Client: My target is Cu-Zn superoxide dismutase, with this sequence: MVNAIAVLQGAAAAVFGYVSFHQCGPNDSTAIFANLTGVPPGKHGLHVHQYGDLTNGCDSLGGHYNPFNHTHGGPTDKIRHVGDFGNVEVGEDGTAIFKLNMENVNLLGPHSIIGRGVVLHSGEDDLGQGDSPDSKTTGNAGTRLACGVIGFPSETTN

My starting design is a helical minibinder: DEDEEEDEEEMEEMMEMFSEEELEVIEETYEQAKKVIGKRLARRQMMMQMRYHVANPKARKARLKHARRVAAQ

A model of the two together, with the target as the first chain:
Amino acid sequence: MVNAIAVLQGAAAAVFGYVSFHQCGPNDSTAIFANLTGVPPGKHGLHVHQYGDLTNGCDSLGGHYNPFNHTHGGPTDKIRHVGDFGNVEVGEDGTAIFKLNMENVNLLGPHSIIGRGVVLHSGEDDLGQGDSPDSKTTGNAGTRLACGVIGFPSETTN
Amino acid sequence: DEDEEEDEEEMEEMMEMFSEEELEVIEETYEQAKKVIGKRLARRQMMMQMRYHVANPKARKARLKHARRVAAQ
Repeated sequence: MVNAIAVLQGAAAAVFGYVSFHQCGPNDSTAIFANLTGVPPGKHGLHVHQYGDLTNGCDSLGGHYNPFNHTHGGPTDKIRHVGDFGNVEVGEDGTAIFKLNMENVNLLGPHSIIGRGVVLHSGEDDLGQGDSPDSKTTGNAGTRLACGVIGFPSETTN
Repeated sequence: DEDEEEDEEEMEEMMEMFSEEELEVIEETYEQAKKVIGKRLARRQMMMQMRYHVANPKARKARLKHARRVAAQ
């Protein structure tokens, strides 16, 4: 049983919150939960990026984490990046509550997402179904609204 | 610490701007966040959410409407 957490925040936006991960055992599906506030209404791509490097805000996190050298897709596609979590739907209240269970997302082992980045994007991820080449790399999800680094949680009784 | 003291003053001012019903909704989300990211960061999220709703009255109204809908179930 392994847990992970990323606290997400934007450089200039009101977006703030967290993405948490829970995996019962090796090769089990991973439960992904997000709770973010201050997000404009609409659909927003949520992805794991290659690096946990915040030295240039969200840009230094690099591109999508892609250890298997696949093209970008949606969360139910066989061919996708490890962290292709699809879209978070946000209503008029600006609150993003997101739940997803995914296979092949690991918190331990050689392709673990620990130490990698999570990014909430400004726009809708086209899930690899768009009309341009970028659909197969970024999903045309736009700029990076908020981001954080995935790590192991400590106690939460502060 | 001056930054924490200024945040507490802003929090108190912000709380005066919201109805008791709105504050109950805000406190419920704070308690859920506190369990995951701890007291300090949950309080920061609560402050940022309140700032967002002050700046976006439509979002503020939508939040209360949603909470009323859930409470009626």

How does it sit?

Consultant: All structures and binding outcomes here are computed, not measured. The binder's second helix rests Val36 and Ile37 on target Tyr18. Its third helix crosses the strands carrying target Phe16 and Thr37, and its fourth meets an acidic loop, where binder Arg63 forms a salt bridge with target Asp93. Each round is compared with the template, the best design so far.

Client: Can the A33V+Q45F variant out-bind the starting design?

Consultant: Yes, by a wide predicted margin, and it becomes the template. Binder Gln45 hydrogen-bonds to the backbone of target Phe16 and Asn35. Phenylalanine gives up those bonds but spreads over target Phe16, Gly17, Asn35, Leu36 and Thr37, probably because glycine leaves room for a flat ring. Binder Val33 also packs against target Tyr18, which alanine only grazes. Either substitution may contribute.

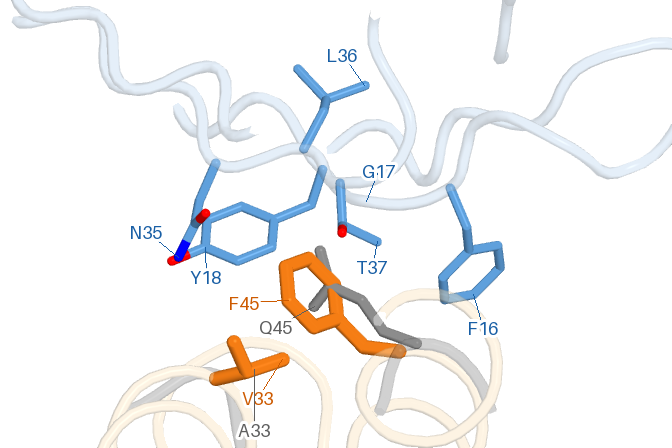
Q45F and A33V beside target Phe16, Gly17, Tyr18 and Thr37, with old side chains gray, new ones orange and target residues blue. In every panel, a dashed line is a polar contact in that particular model; the text goes by what most predictions agree on, which may be fewer bonds.

Client: Does the I37N+A59R variant bind less well than this template?

Consultant: Yes, it is predicted to bind far less well, with no reliable placement. In the template, binder Ile37 lies on target Ile5 and Tyr18, a greasy patch that may not suit asparagine. Arginine could pair with target Asp93, but might not fit where binder Ala59 sits.

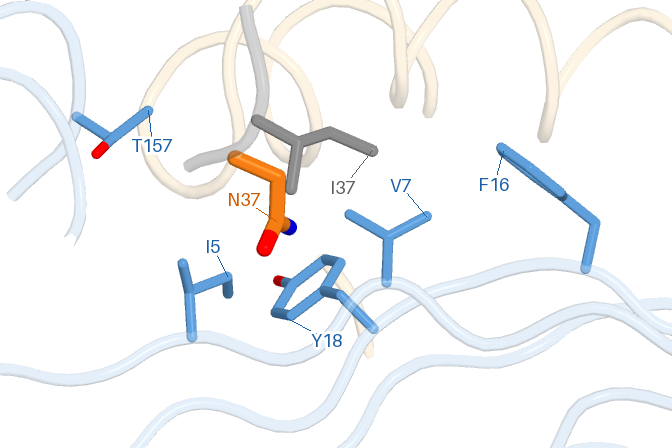
I37N overlaid on the template's pose, near target Ile5 and Tyr18.

Client: True or false: V33L+Q49L would cost the binder some binding.

Consultant: True, a large loss is predicted, and the pose is uncertain. Binder Val33 and Gln49 rest on target Tyr18 and Thr37 respectively. Leucine may be too bulky for the first spot or too nonpolar for the second.

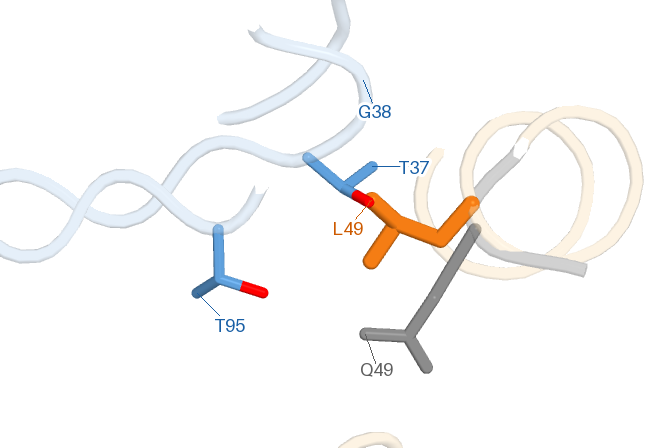
Q49L overlaid on the template's pose, near target Thr37.

Client: Does V33I+A62L help or hurt?

Consultant: It hurts badly in the prediction, which yields no trustworthy pose. Both substitutions enlarge residues already in contact: binder Val33 against target Tyr18, and binder Ala62 against target Glu92 and Asp93. Crowding is a plausible cause.

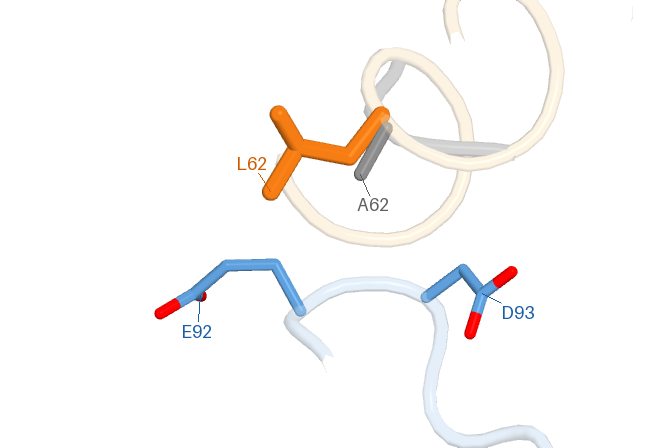
A62L overlaid on the template's pose, beside target Glu92 and Asp93.

Client: Can K35M+V36L out-bind the template?

Consultant: No, it is predicted to fall short. The binder shifts, with its Leu36 on target Phe33, whereas valine rests on target Tyr18. Binder Met35 finds no lasting partner, though lysine only brushes target Asn158. New contacts with target Ile97 apparently fail to repay binder Val33 and Ile37 leaving target Tyr18.

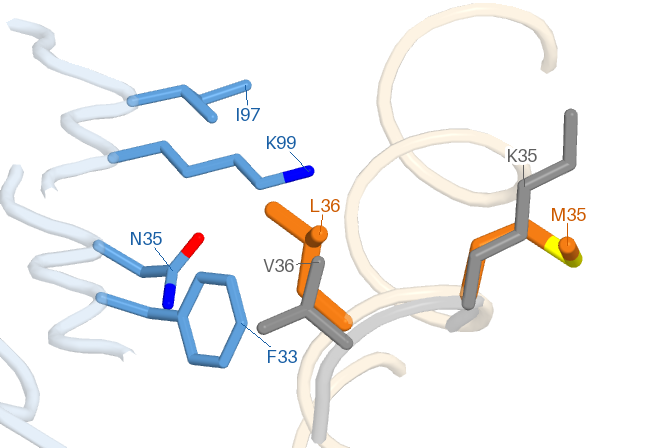
V36L and K35M near target Phe33 and Ile97, with the old binder overlaid on the new pose.

Client: Does I37V+A62L bind less well than the template?

Consultant: Yes, far less well by prediction, and its position is unresolved. Valine shortens binder Ile37's reach toward target Ile5 and Tyr18, while binder Leu62 again brings greasy bulk to the acidic loop. Either could be responsible.

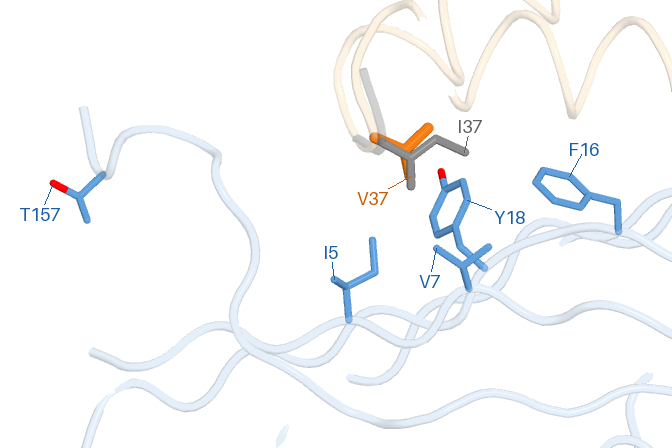
I37V near target Ile5 and Tyr18.

Client: True or false: R44T+A59H would weaken binding.

Consultant: True, predicted binding drops sharply, with no dependable pose. Binder Arg44 lays its long side chain on target Phe16, which threonine may not reach. Histidine at binder position 59 could also crowd target Asp93.

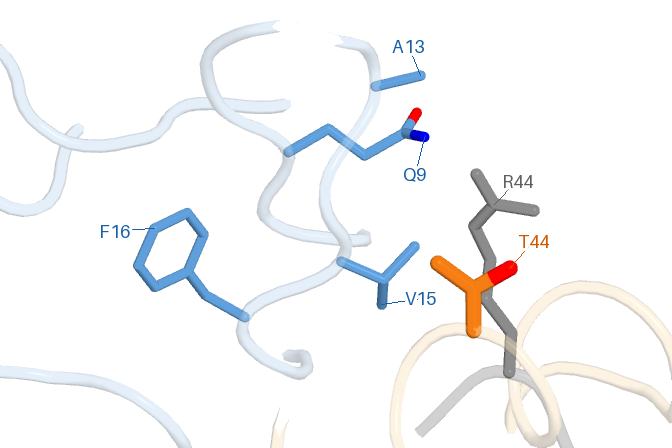
R44T near target Val15 and Phe16.

Client: Does G38P+A59M help or hurt?

Consultant: It hurts greatly as modelled, leaving the placement in doubt. Binder Gly38 has no stable target contact, but it lies in the loop between the second and third helices, which proline could distort. Methionine also replaces small binder Ala59 beside target Asp93.

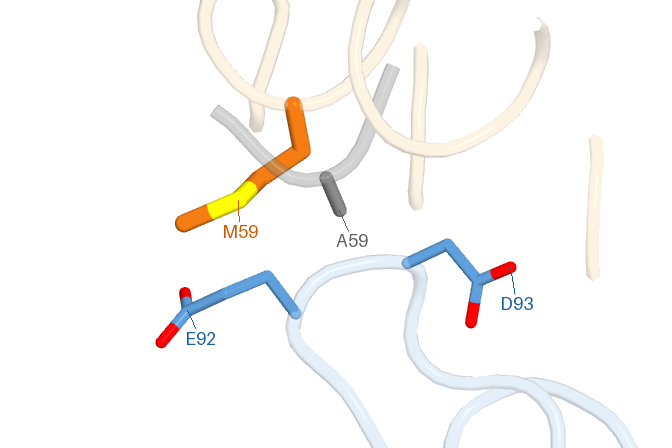
A59M overlaid on the template's pose, near target Glu92 and Asp93.

Client: Can L41I+R63K out-bind the template?

Consultant: No, it falls far short in the prediction. Binder Leu41 touches target Val7 and Phe16, while isoleucine keeps only Phe16. Binder Lys63 preserves the salt bridge to target Asp93 but lacks the hydrogen bond that arginine's broader tip makes to target Thr95. Both losses may matter.

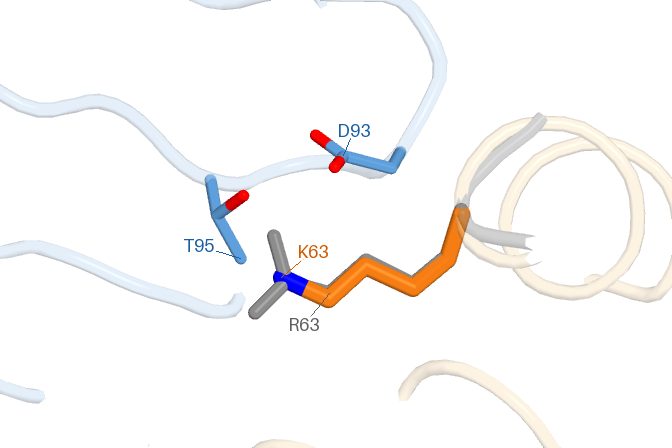
R63K beside target Asp93 and Thr95.

Client: Does G38P+R63K bind less well than the template?

Consultant: Yes, weaker binding is expected. Binder Lys63 again holds target Asp93 and misses Thr95. Binder Pro38 merely skims target Thr157, while nearby binder Val33, Ile37 and Leu41 lose target Tyr18, Ile5 and Val7 respectively. That suggests a disturbed loop, although proline's effect is not isolated.

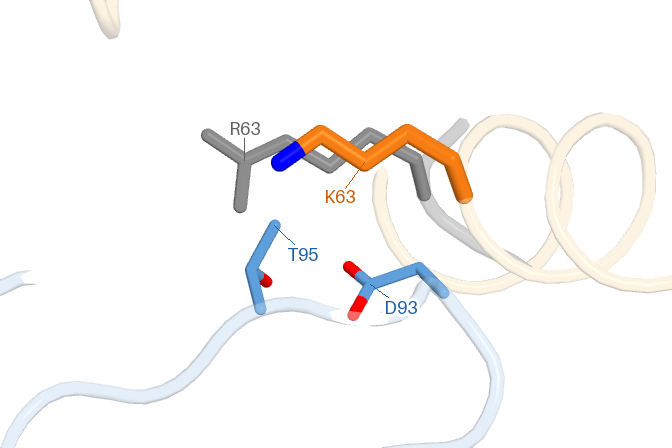
R63K with target Asp93 and Thr95.

Client: True or false: I37T+Y52M would cost some binding.

Consultant: True, the predicted loss is large, and no convincing pose emerges. Threonine offers target Ile5 and Tyr18 less hydrophobic surface than binder Ile37. Binder Tyr52 covers target Gly38 and Gly94, whose exposed backbone may suit a ring better than flexible methionine.

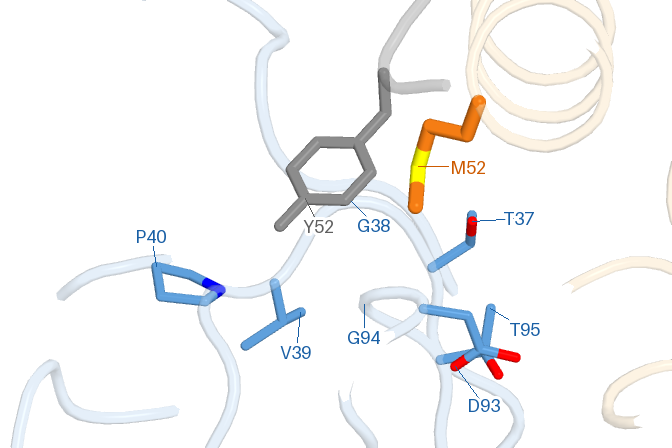
Y52M near target Gly38, Val39 and Gly94.

Client: Does R44K+Q49I help or hurt?

Consultant: It hurts heavily in the prediction, with no credible pose to inspect. Lysine keeps binder Arg44's charge but offers target Phe16 no flat end group. Isoleucine removes binder Gln49's amide beside target Thr37. Either explanation is tentative.

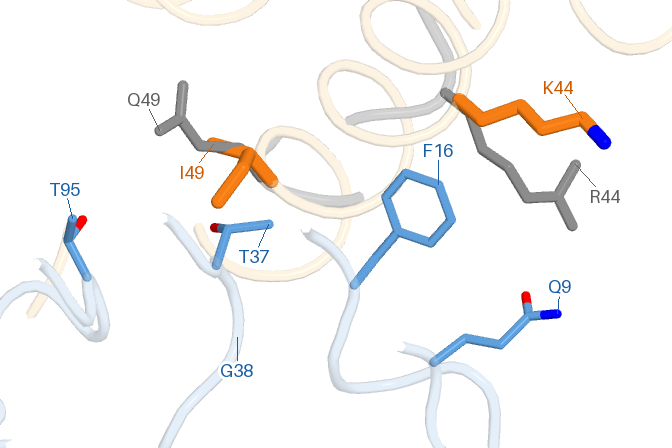
R44K and Q49I overlaid on the template's pose, near target Phe16 and Thr37.

Client: Can V33S+R44L out-bind the template?

Consultant: No, its predicted binding is weaker. The binder moves, and its Ser33 trades valine's packing for hydrogen bonds to target Tyr18 and Asn35. Binder Leu44 lacks arginine's contact with target Phe16, and binder Leu41 loses target Val7 and Phe16. The new polar bonds seem not to cover the lost packing.

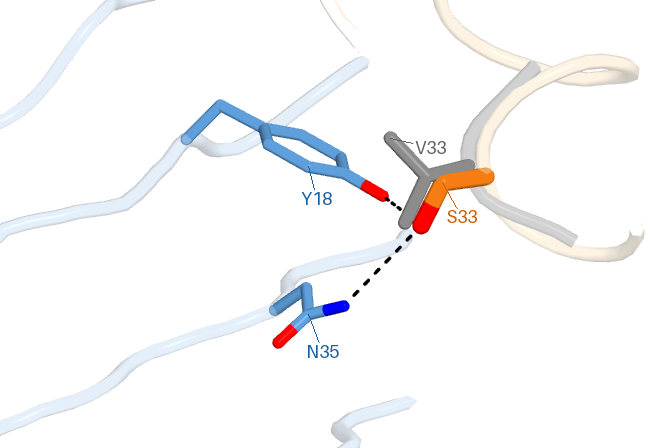
V33S beside target Tyr18 and Asn35, with the old binder overlaid on the new pose.

Client: Does I37K+Y52M bind less well than the template?

Consultant: Yes, much less well as computed, and where it sits is unclear. Replacing binder Ile37 with lysine would bring a charge to target Ile5 and Tyr18. Methionine at binder position 52 again removes the ring over the target's glycines, so the cause remains ambiguous.

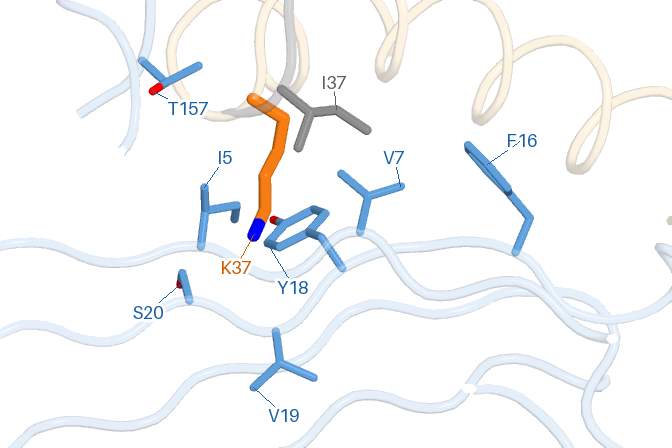
I37K overlaid on the template's pose, near target Ile5 and Tyr18.

Client: True or false: R44K+Q49M would give up some binding.

Consultant: True, a great deal is lost in the prediction. Yet binder Lys44 keeps target Phe16 and adds a hydrogen bond to target Gln9, while binder Met49 keeps target Thr37. Binder Ile37 slips off target Ile5, but these contacts do not explain so large a drop.

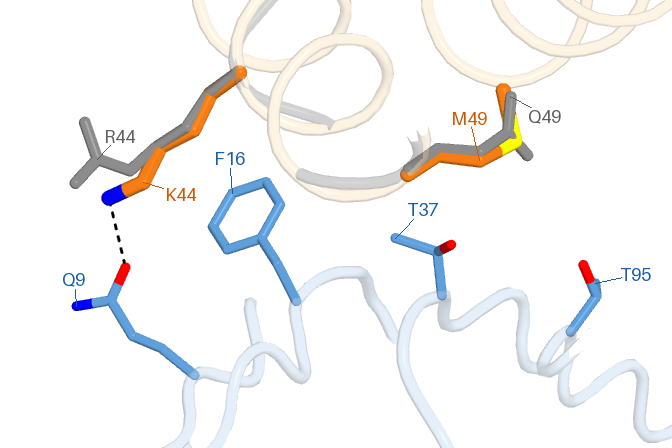
R44K and Q49M near target Gln9, Phe16 and Thr37.

Client: Does K35L+A59P help or hurt?

Consultant: It hurts severely by prediction, and the pose is unreliable. Binder Lys35 has only a glancing contact with target Asn158 to lose. Proline at binder position 59 could bend the helix facing target Asp93, though that is only an inference.

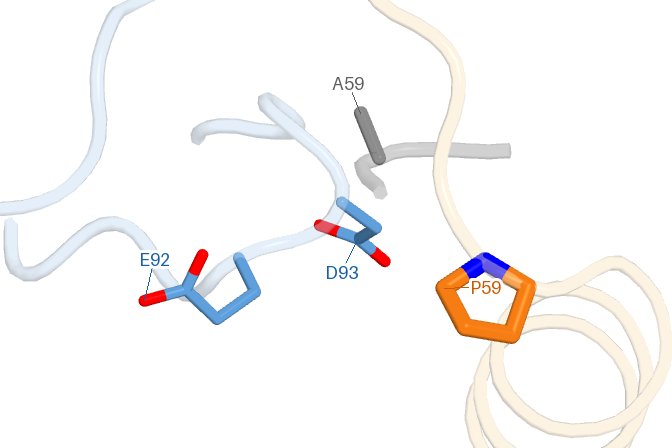
A59P overlaid on the template's pose, near target Glu92 and Asp93.

Client: Can M48V+K65R out-bind the template?

Consultant: Yes, it is predicted to bind better, and it becomes the template. Binder Met48 touches target Ala13, Ala14 and Phe16. Compact valine gives up Ala13 but adds target Val15 and Thr37. Binder Arg65 forms a salt bridge with target Glu92, where lysine has no steady partner. Binder Gln49 also gains a hydrogen bond to target Thr37, and binder Tyr52 reaches target Val39. Together these seem to outweigh binder Val33 leaving target Tyr18 and binder Ile37 leaving target Ile5. Neither substitution can take sole credit.

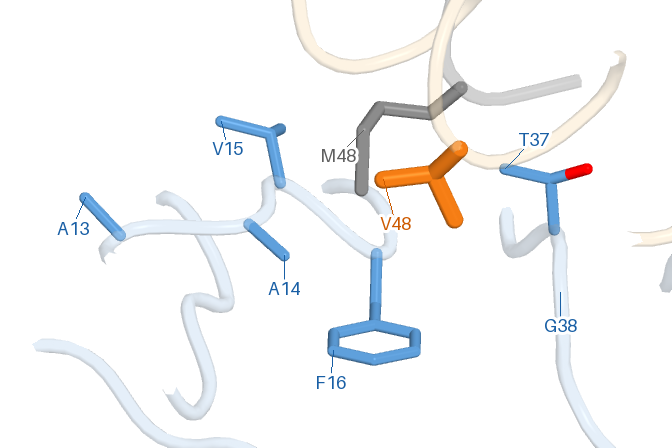
M48V among target Ala14, Val15, Phe16 and Thr37.

Client: Which design is best overall?

Consultant: The one carrying A33V+Q45F+M48V+K65R. Its modelled interface is confident, and it is predicted to bind far better than the starting design. Its sequence is: DEDEEEDEEEMEEMMEMFSEEELEVIEETYEQVKKVIGKRLARRFMMVQMRYHVANPKARKARLRHARRVAAQ

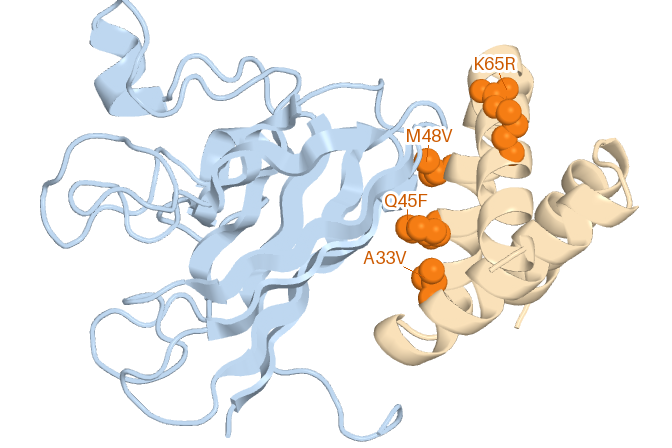
The whole final complex, with the target pale blue, the binder pale orange and side chains that differ from the start as orange spheres.

Client: What does this target want from a binder?

Consultant: At the centre, the predictions favor close packing on the target strands around Phe16 and Thr37: an aromatic ring at binder position 45, a compact hydrophobic residue at 48 and a hydrogen-bonding glutamine at 49. Binder Arg44 adds a long side chain, finally resting on target Val15, and binder Tyr52 covers target Gly38, Val39 and Gly94.

On one flank, they favor hydrophobic binder Val36 and Ile37 on target Tyr18, and binder Leu41 on target Val7. On the other, they favor binder Arg63 and Arg65 paired with target Asp93 and Glu92, small alanines at binder positions 59 and 62, and binder His53 bonding to the backbone of target Asp93.

They argue against enlarging those alanines, putting smaller or polar residues at binder position 37, introducing proline at 38 or 59, and assuming lysine can stand in for arginine. Because every substitution comes paired with another, these preferences are inferred from combinations.